Researcher: The target is a cupin domain-containing protein from Haloarculaceae.

Target sequence: MHRPTADLPAKVETPDATIQRVTEFGAMDGQSFDAVRGTMSPGVDVTGLLEGLEDDLCQCPHWGYIVDGSVHVRYTDGTTEVNEAGEAVYWPPGHTILTEDEGVEFVLFSPQDEHGHVLDHLQQKVSEAEAD

Starting binder sequence: SEKAELRRAVRRFRRRVRRAIRRFNEDEQEELRKALRRYGRLAWRILKGPEIDEELLEKLEEYGRAIIRLIRAFSQ

The predicted pose of the binder on its target:
Amino acid sequence: MHRPTADLPAKVETPDATIQRVTEFGAMDGQSFDAVRGTMSPGVDVTGLLEGLEDDLCQCPHWGYIVDGSVHVRYTDGTTEVNEAGEAVYWPPGHTILTEDEGVEFVLFSPQDEHGHVLDHLQQKVSEAEAD
Amino acid sequence: SEKAELRRAVRRFRRRVRRAIRRFNEDEQEELRKALRRYGRLAWRILKGPEIDEELLEKLEEYGRAIIRLIRAFSQ
Repeated sequence: MHRPTADLPAKVETPDATIQRVTEFGAMDGQSFDAVRGTMSPGVDVTGLLEGLEDDLCQCPHWGYIVDGSVHVRYTDGTTEVNEAGEAVYWPPGHTILTEDEGVEFVLFSPQDEHGHVLDHLQQKVSEAEAD
Repeated sequence: SEKAELRRAVRRFRRRVRRAIRRFNEDEQEELRKALRRYGRLAWRILKGPEIDEELLEKLEEYGRAIIRLIRAFSQ
């Protein structure tokens, strides 16, 4: 199966970041996966939107590819890495992401129920910030 | 293409600034990081647009020159 990532339905959308998502994008061991296209302008830090999740981090594993730009990843143990365009990535449970002076576009594949829980949490945090 | 050339020039400039930042004190580094973020946001806007906007490109070059002036000032 395949989907043009530009056509994926919007799941989270702000002026500085977008997440487009399709569910039922394959399965393994009876667990369905999603496919996500994400974009972040420079200077976006997701960490505050993860507050309230376990360890205030994303616990959903992601497998993906950086389409354009670069993204910084911070893990539970405080270690960091930078993922650049053209790289395949694996983000184990216990991570957050941010952009500095370059934006990013990426594609991720993840267990859809775990990822959906995180994305629903992000949507709620975004809604709370906009109500202020 | 013009966008490919601009992308390479922007990436090269960002790398040079990031290397230079390490030589300065914490306050100077933060000021340079803020300037580089502003530069990066404008560069991202130009590169993700349908075509290179000449007025925005001229503004990007002004932001780049401002960063160079800060580096020179902090190096004295």

Modeller: Every structure and outcome here is a computed prediction, and none comes from an assay.

Researcher: Evaluate Arg18→Lys, Arg41→Leu and Lys48→Tyr together in the starting binder, our first template: better, worse or equivalent?

Modeller: A far worse binder is predicted, with no reliable docking. In the template, Arg18 on helix 1 forms a salt bridge with target Asp101. On helix 2, Arg41 pairs with target Asp16 and grips target Pro42, while Lys48 pairs with target Asp68 and Glu105. Losing positive charge against these acids probably hurts, but the swaps can't be judged separately.

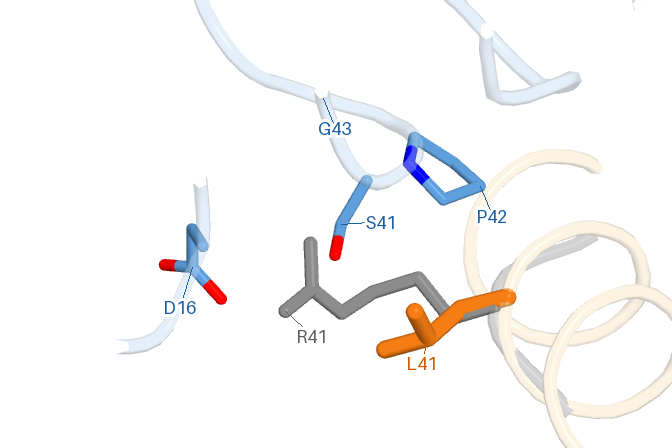
Arg41→Leu is laid onto the earlier pose near target Asp16, Pro42 and Gly43, with the old side chain gray, the new one orange and target residues blue. In every panel, a dashed line is a polar contact in that particular model; the description keeps to bonds found in a majority of the models.

Researcher: Could Trp44→Glu weaken the interaction?

Modeller: Yes, it likely weakens it greatly, and no convincing complex emerges. Trp44, on helix 2, lies against target Pro42, Asp68, Gly103 and Val104. Glutamate gives up that broad ring surface and would put a negative charge near Asp68.

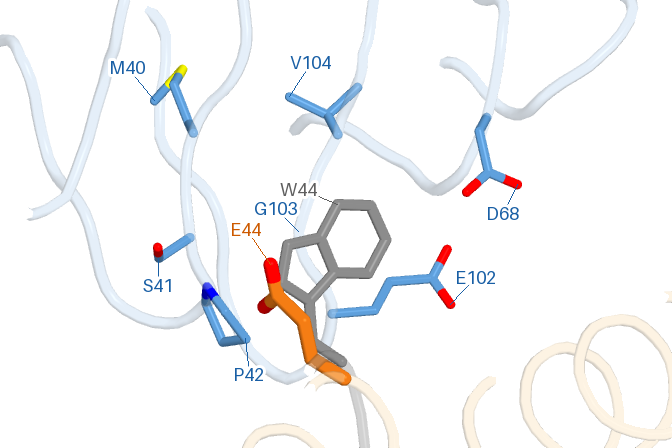
Trp44→Glu is shown with target residues including Pro42, Asp68, Gly103 and Val104.

Researcher: Does the Arg41→Ile variant bind more tightly than the template?

Modeller: No, it is predicted to bind far less tightly, and its placement is uncertain. Arginine reaches target Asp16 for a salt bridge, hydrogen-bonds to the backbone of target Pro42 and rests against that proline. Isoleucine is short and nonpolar, so the missing polar bonds are the likely cause.

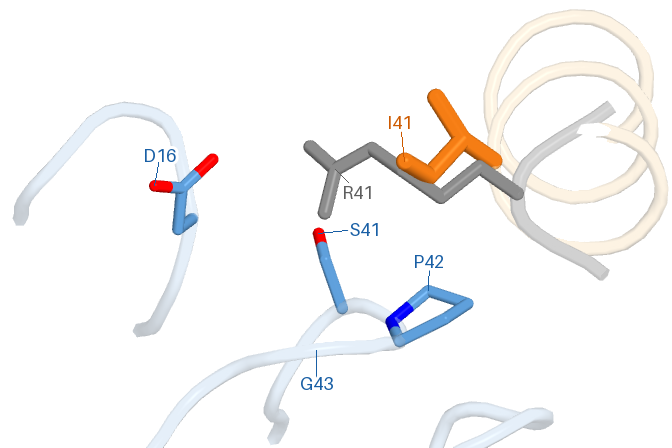
Arg41→Ile is shown with target Asp16, Ser41, Pro42 and Gly43.

Researcher: Evaluate Arg14→His, Leu36→Asn and Arg41→Asn as one step.

Modeller: The prediction is a far worse binder that finds no dependable position. Arg14, on helix 1, lies along target Asp101 and Glu102 and forms salt bridges with them. Leu36, on helix 2, also touches Asp101. Asparagine at binder position 41 is polar but lacks arginine's reach and charge, though any of the swaps could contribute.

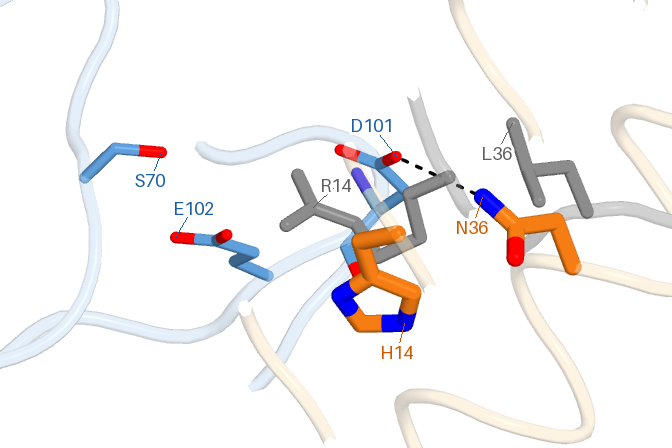
Arg14→His and Leu36→Asn are shown with target Ser70, Asp101 and Glu102.

Researcher: Could Arg37→Ile weaken the interaction?

Modeller: Unlikely; it should strengthen it greatly. Arg37, on helix 2, only grazes target Gly43, Glu100 and Asp101. Isoleucine settles against Gly43 and Asp101, and binder Trp44 gains contact with target Gly69. A compact, branched side chain seems to fit these loops better than a long, flexible one, even with acids nearby. The Ile37 variant becomes the template.

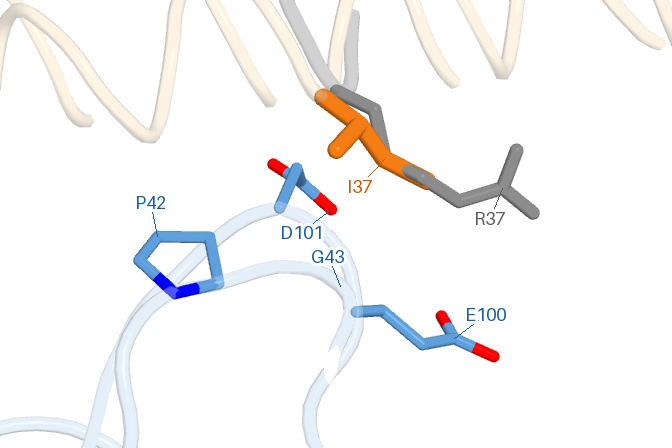
Arg37→Ile is shown with target Pro42, Gly43, Glu100 and Asp101.

Researcher: Does Leu36→His bind more tightly than this template?

Modeller: No, far less tightly in the prediction. Histidine sits against target Asp101 just as leucine does, so the contacts don't explain the drop. The template keeps Leu36.

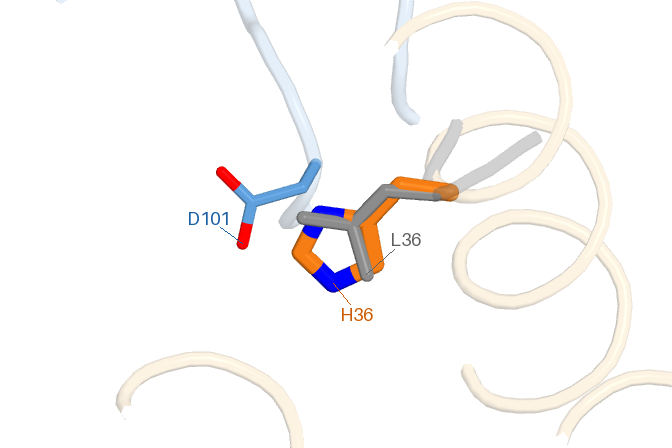
Leu36→His is shown beside target Asp101.

Researcher: How does Ser75→Ala rate: better, worse or equivalent?

Modeller: About equivalent, as modelled. The position is near the end of helix 3, and neither residue makes lasting contact with the target, so the hydroxyl presumably matters little. Ser75 stays.

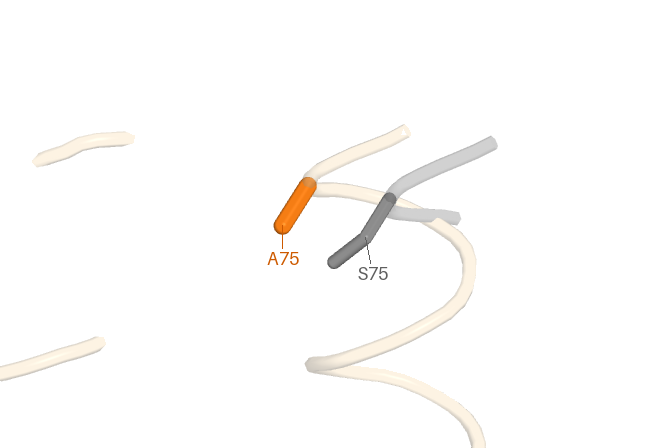
Ser75→Ala is shown, with no target residue close enough to draw.

Researcher: Could Arg7→Lys, Arg14→Tyr and Lys48→Asn together weaken binding?

Modeller: Yes, they likely weaken it severely, leaving no trustworthy pose. Arg7, on helix 1, pairs with target Asp68, and lysine keeps its charge with less reach. The other swaps remove charges facing target Asp101 and Glu102, and Asp68 and Glu105. Poorer charge pairing is a plausible cause, though no single swap can be blamed.

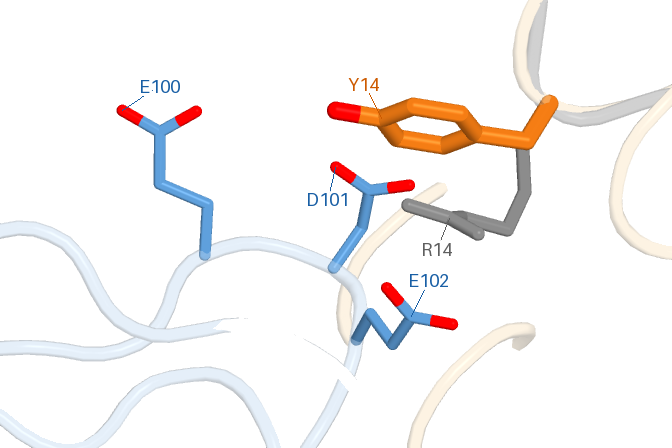
Arg14→Tyr is laid onto the earlier pose beside target Glu100, Asp101 and Glu102.

Researcher: Does Arg14→Tyr alone bind more tightly than the template?

Modeller: No, it is expected to bind far less tightly. Tyrosine lies against target Glu100 and Asp101, without arginine's salt bridges to Asp101 and Glu102. Binder Arg7 picks up Glu102, but binder Arg18 and Leu36 lose Asp101, and binder Ile37 loses target Gly43. The bulky ring appears to unseat its neighbours.

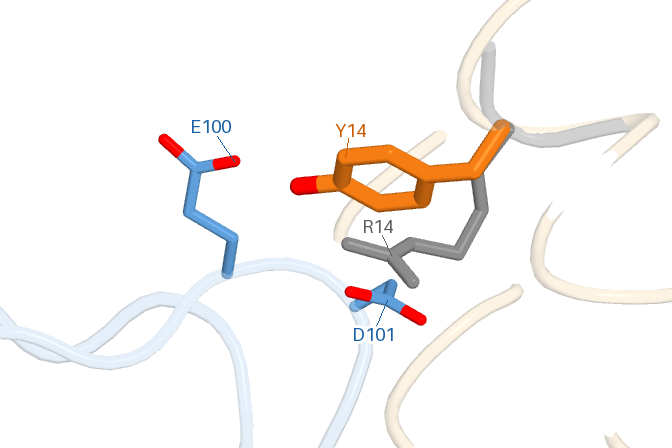
Arg14→Tyr is shown with target Glu100 and Asp101, with the old binder laid onto the new pose.

Researcher: Evaluate the combination of Arg7→Lys, Leu36→Ile and Gly40→Asp.

Modeller: It is computed to be a far worse binder. Lys7 loses the salt bridge to target Asp68 and only brushes target Glu102, and Ile36 no longer holds target Asp101. Binder Gly40, on helix 2, scarcely meets target Pro42 and Asp101, whereas aspartate presses against them, putting acid beside acid. Binder Arg41 gains a hydrogen bond to the backbone of target Gly43, but binder Arg14 lets go of Glu102. The losses may act together.

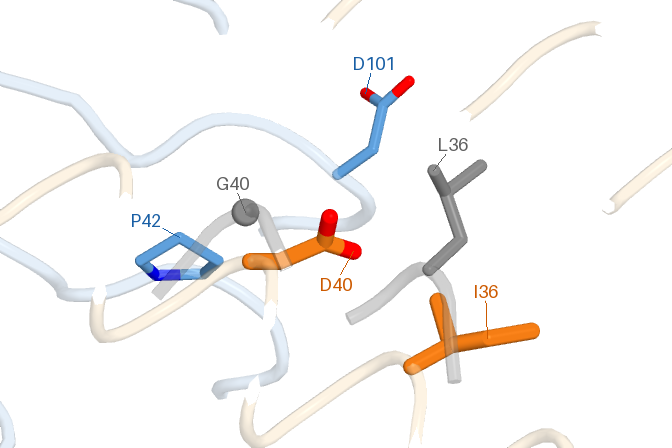
Gly40→Asp and Leu36→Ile are shown with target Pro42 and Asp101.

Researcher: Could Trp44→Leu weaken the interaction?

Modeller: Yes, a large weakening is predicted, with no settled binding position. The template's tryptophan spans target Pro42, Asp68, Gly69, Gly103 and Val104. Leucine is hydrophobic too, but much smaller. Taken with the glutamate result, this suggests that the site needs the ring's size and flat shape.

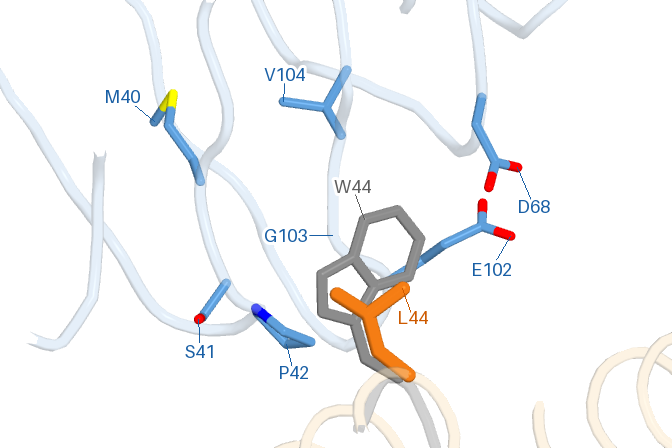
Trp44→Leu is laid onto the earlier pose among target residues including Pro42, Asp68, Gly103 and Val104.

Researcher: Does a variant with Arg7→Leu, Arg18→Leu and Arg41→Ile bind more tightly?

Modeller: No, far less tightly by prediction, and it has no reliable docking. These nonpolar residues can't replace the salt bridges to target Asp68, Asp101 and Asp16, respectively. Arg41→Ile was damaging alone in the starting binder, so this says little about the leucines.

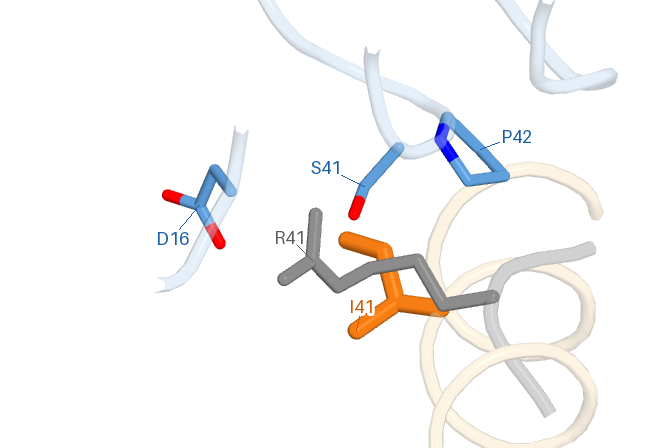
Arg41→Ile is shown with target Asp16, Ser41 and Pro42.

Researcher: Better, worse or equivalent for Leu36→Arg, Arg41→Phe and Lys48→Asn?

Modeller: Far worse is the prediction, with no convincing complex. Arginine at binder position 36 could in principle pair with target Asp101, which leucine only touches. But phenylalanine can't make Arg41's polar bonds to target Asp16 and Pro42, and asparagine can't make Lys48's salt bridges. Those losses may outweigh anything the new charge offers.

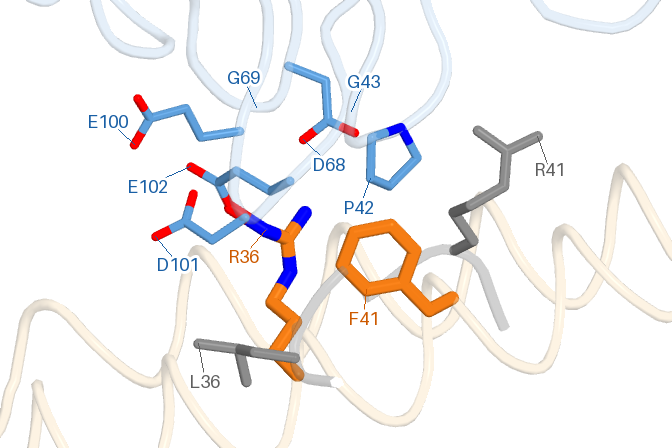
Arg41→Phe and Leu36→Arg are shown with target residues including Pro42, Gly43, Asp68 and Asp101.

Researcher: Could Arg14→Ala, Ala20→Ile and Trp44→Arg weaken the interaction?

Modeller: Yes, they likely weaken it greatly, and the placement becomes uncertain. Alanine is too short to keep Arg14's hold on target Asp101 and Glu102. Binder Ala20, on helix 1, has no lasting target contact to lose. Arginine at binder position 44 suits the nearby acids in charge but lacks tryptophan's broad ring, which makes it a suspect.

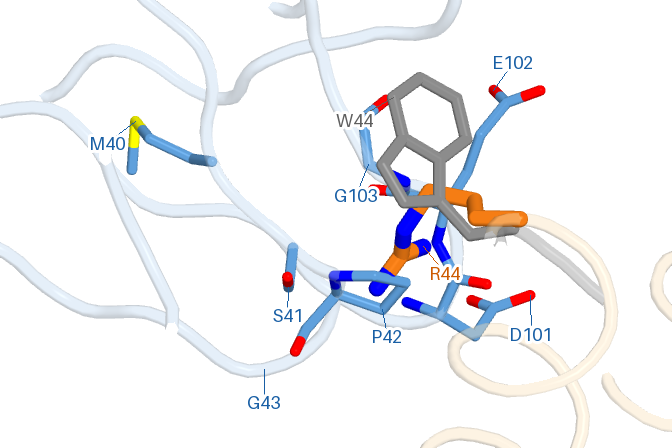
Trp44→Arg is laid onto the earlier pose among target residues including Met40, Pro42, Glu102 and Gly103.

Researcher: Does Gly40→Tyr bind more tightly than the template?

Modeller: No, it is modelled to bind less tightly. Where glycine hardly touches the target, tyrosine meets Pro42, Glu100 and Asp101. However, binder Arg14 loses target Glu102 and binder Arg18 loses target Asp101. The Asp40 variant also lost the Glu102 pairing, so a side chain here may crowd the loop that helix 1 holds.

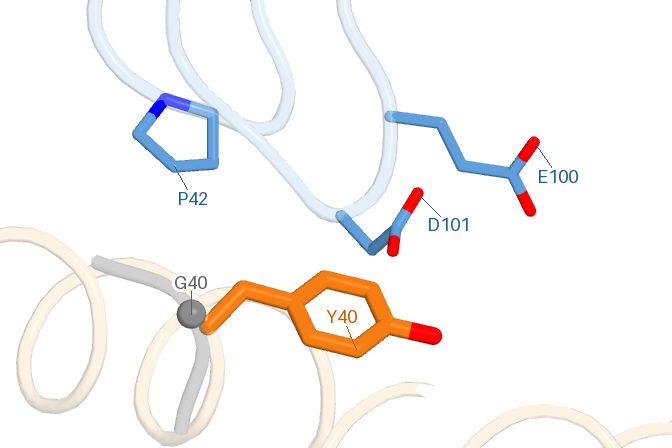
Gly40→Tyr is shown with target Pro42, Glu100 and Asp101.

Researcher: Evaluate Leu36→Glu.

Modeller: A far worse binder is expected, with no dependable pose. Leucine rests against target Asp101, and glutamate there would probably be repelled. Charge can't be the whole story at this position, since histidine alone also fared badly.

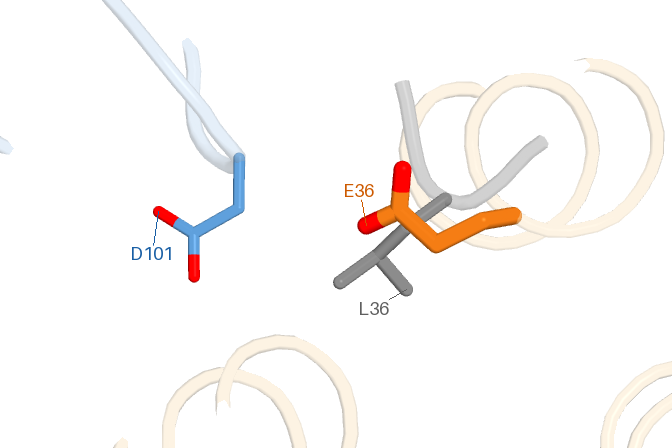
Leu36→Glu is shown beside target Asp101.

Researcher: Could Lys48→Tyr on its own weaken the interaction?

Modeller: Yes, it likely weakens it a great deal. Tyrosine still reaches target Asp68 and Glu105, but with hydrogen bonds in place of salt bridges. Binder Arg11 gains a salt bridge to Asp68. Binder Trp44 gains target Ser41 while losing Asp68 and Gly69, and binder Ile37 loses target Gly43. A neutral ring seems a poor substitute for a positive charge between these acids.

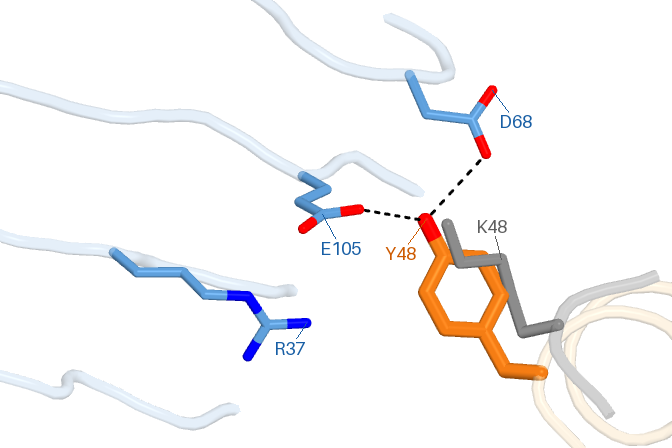
Lys48→Tyr is shown with the target's Arg37, Asp68 and Glu105.

Researcher: Does the variant with Arg14→Ile, Glu30→Arg and Trp44→Arg bind more tightly?

Modeller: No, the prediction is far less tightly, with no trustworthy docking. Isoleucine offers no polar group to target Asp101 or Glu102, and arginine again replaces the ring that covers target Pro42 and Val104. Binder Glu30, on helix 2, has no lasting target contact, so the other swaps are the likelier causes.

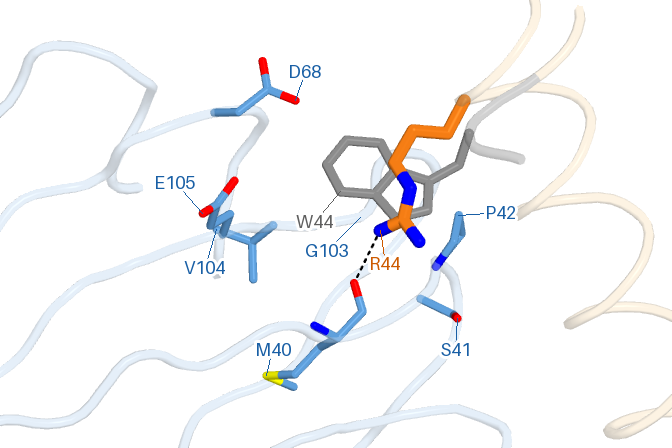
Trp44→Arg is shown with target residues including Pro42, Asp68, Val104 and Glu105.

Researcher: Evaluate Arg14→Gln, Glu26→Pro and Leu36→His together.

Modeller: A better binder is predicted, and it becomes the template. Gln14 trades arginine's salt bridges for hydrogen bonds to the side chain and backbone of target Asp101. His36 touches Asp101 as leucine did, and binder Trp44 loses target Gly69. Binder position 26 makes no lasting target contact with either residue, though proline may steady the start of helix 2. No swap can take the credit alone. Leu36→His was far worse by itself, so its effect appears to depend on the accompanying changes.

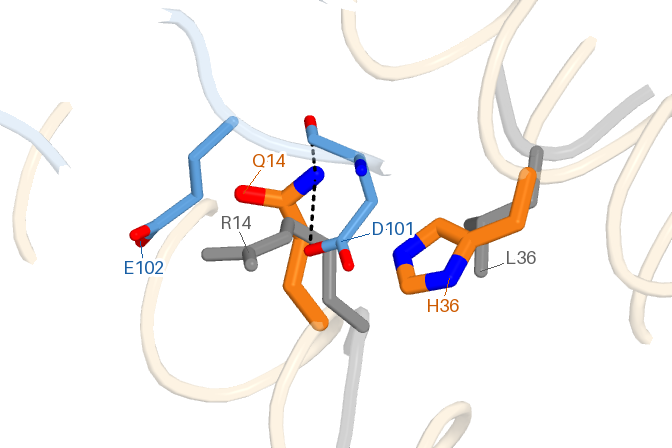
Arg14→Gln and Leu36→His are shown with target Asp101 and Glu102.

Researcher: Which design is best overall?

Modeller: This latest template, carrying Arg14→Gln, Glu26→Pro, Leu36→His and Arg37→Ile. It is predicted to bind far better than the starting design, and its interface is modelled with confidence.

Final binder sequence: SEKAELRRAVRRFQRRVRRAIRRFNPDEQEELRKAHIRYGRLAWRILKGPEIDEELLEKLEEYGRAIIRLIRAFSQ

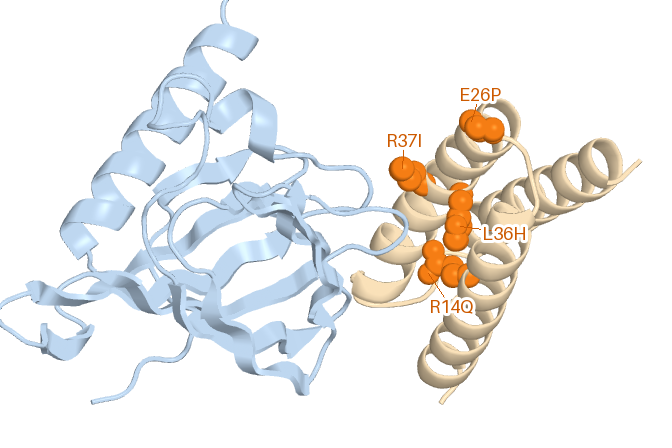
The whole final complex is shown with the target pale blue, the binder pale orange and the side chains that differ from the start as orange spheres.

Researcher: What does this target want from a binder?

Modeller: The predictions favor close packing surrounded by positive charges that meet the target's acids, all supplied by helices 1 and 2. Single swaps give the clearest support for binder Trp44, Arg41, Lys48 and Ile37. Position 44 wants a large, flat ring over target Pro42, Asp68, Gly103 and Val104. Position 41 wants a long, positive hydrogen-bond donor for target Asp16 and the Pro42 backbone, and position 48 a positive charge between target Asp68 and Glu105. Position 37 does better with compact isoleucine, which ends up against target Gly43 and Glu100.

Around these, binder Arg7 and Arg11 pair with target Asp68, Arg18 with target Asp101, and Arg33 with target Glu100, though none was swapped alone. Binder position 14 suits a flexible donor to Asp101, either arginine or, in the final combination, glutamine. Binder position 36 is sensitive, and histidine is favored there only alongside Gln14 and Pro26.

The predictions argue against shrinking Trp44, neutralizing Arg41 or Lys48, placing acids next to target Asp101, and putting a bulky ring at binder position 14 or in place of Gly40. A new contact there tends to cost the neighbouring salt bridges.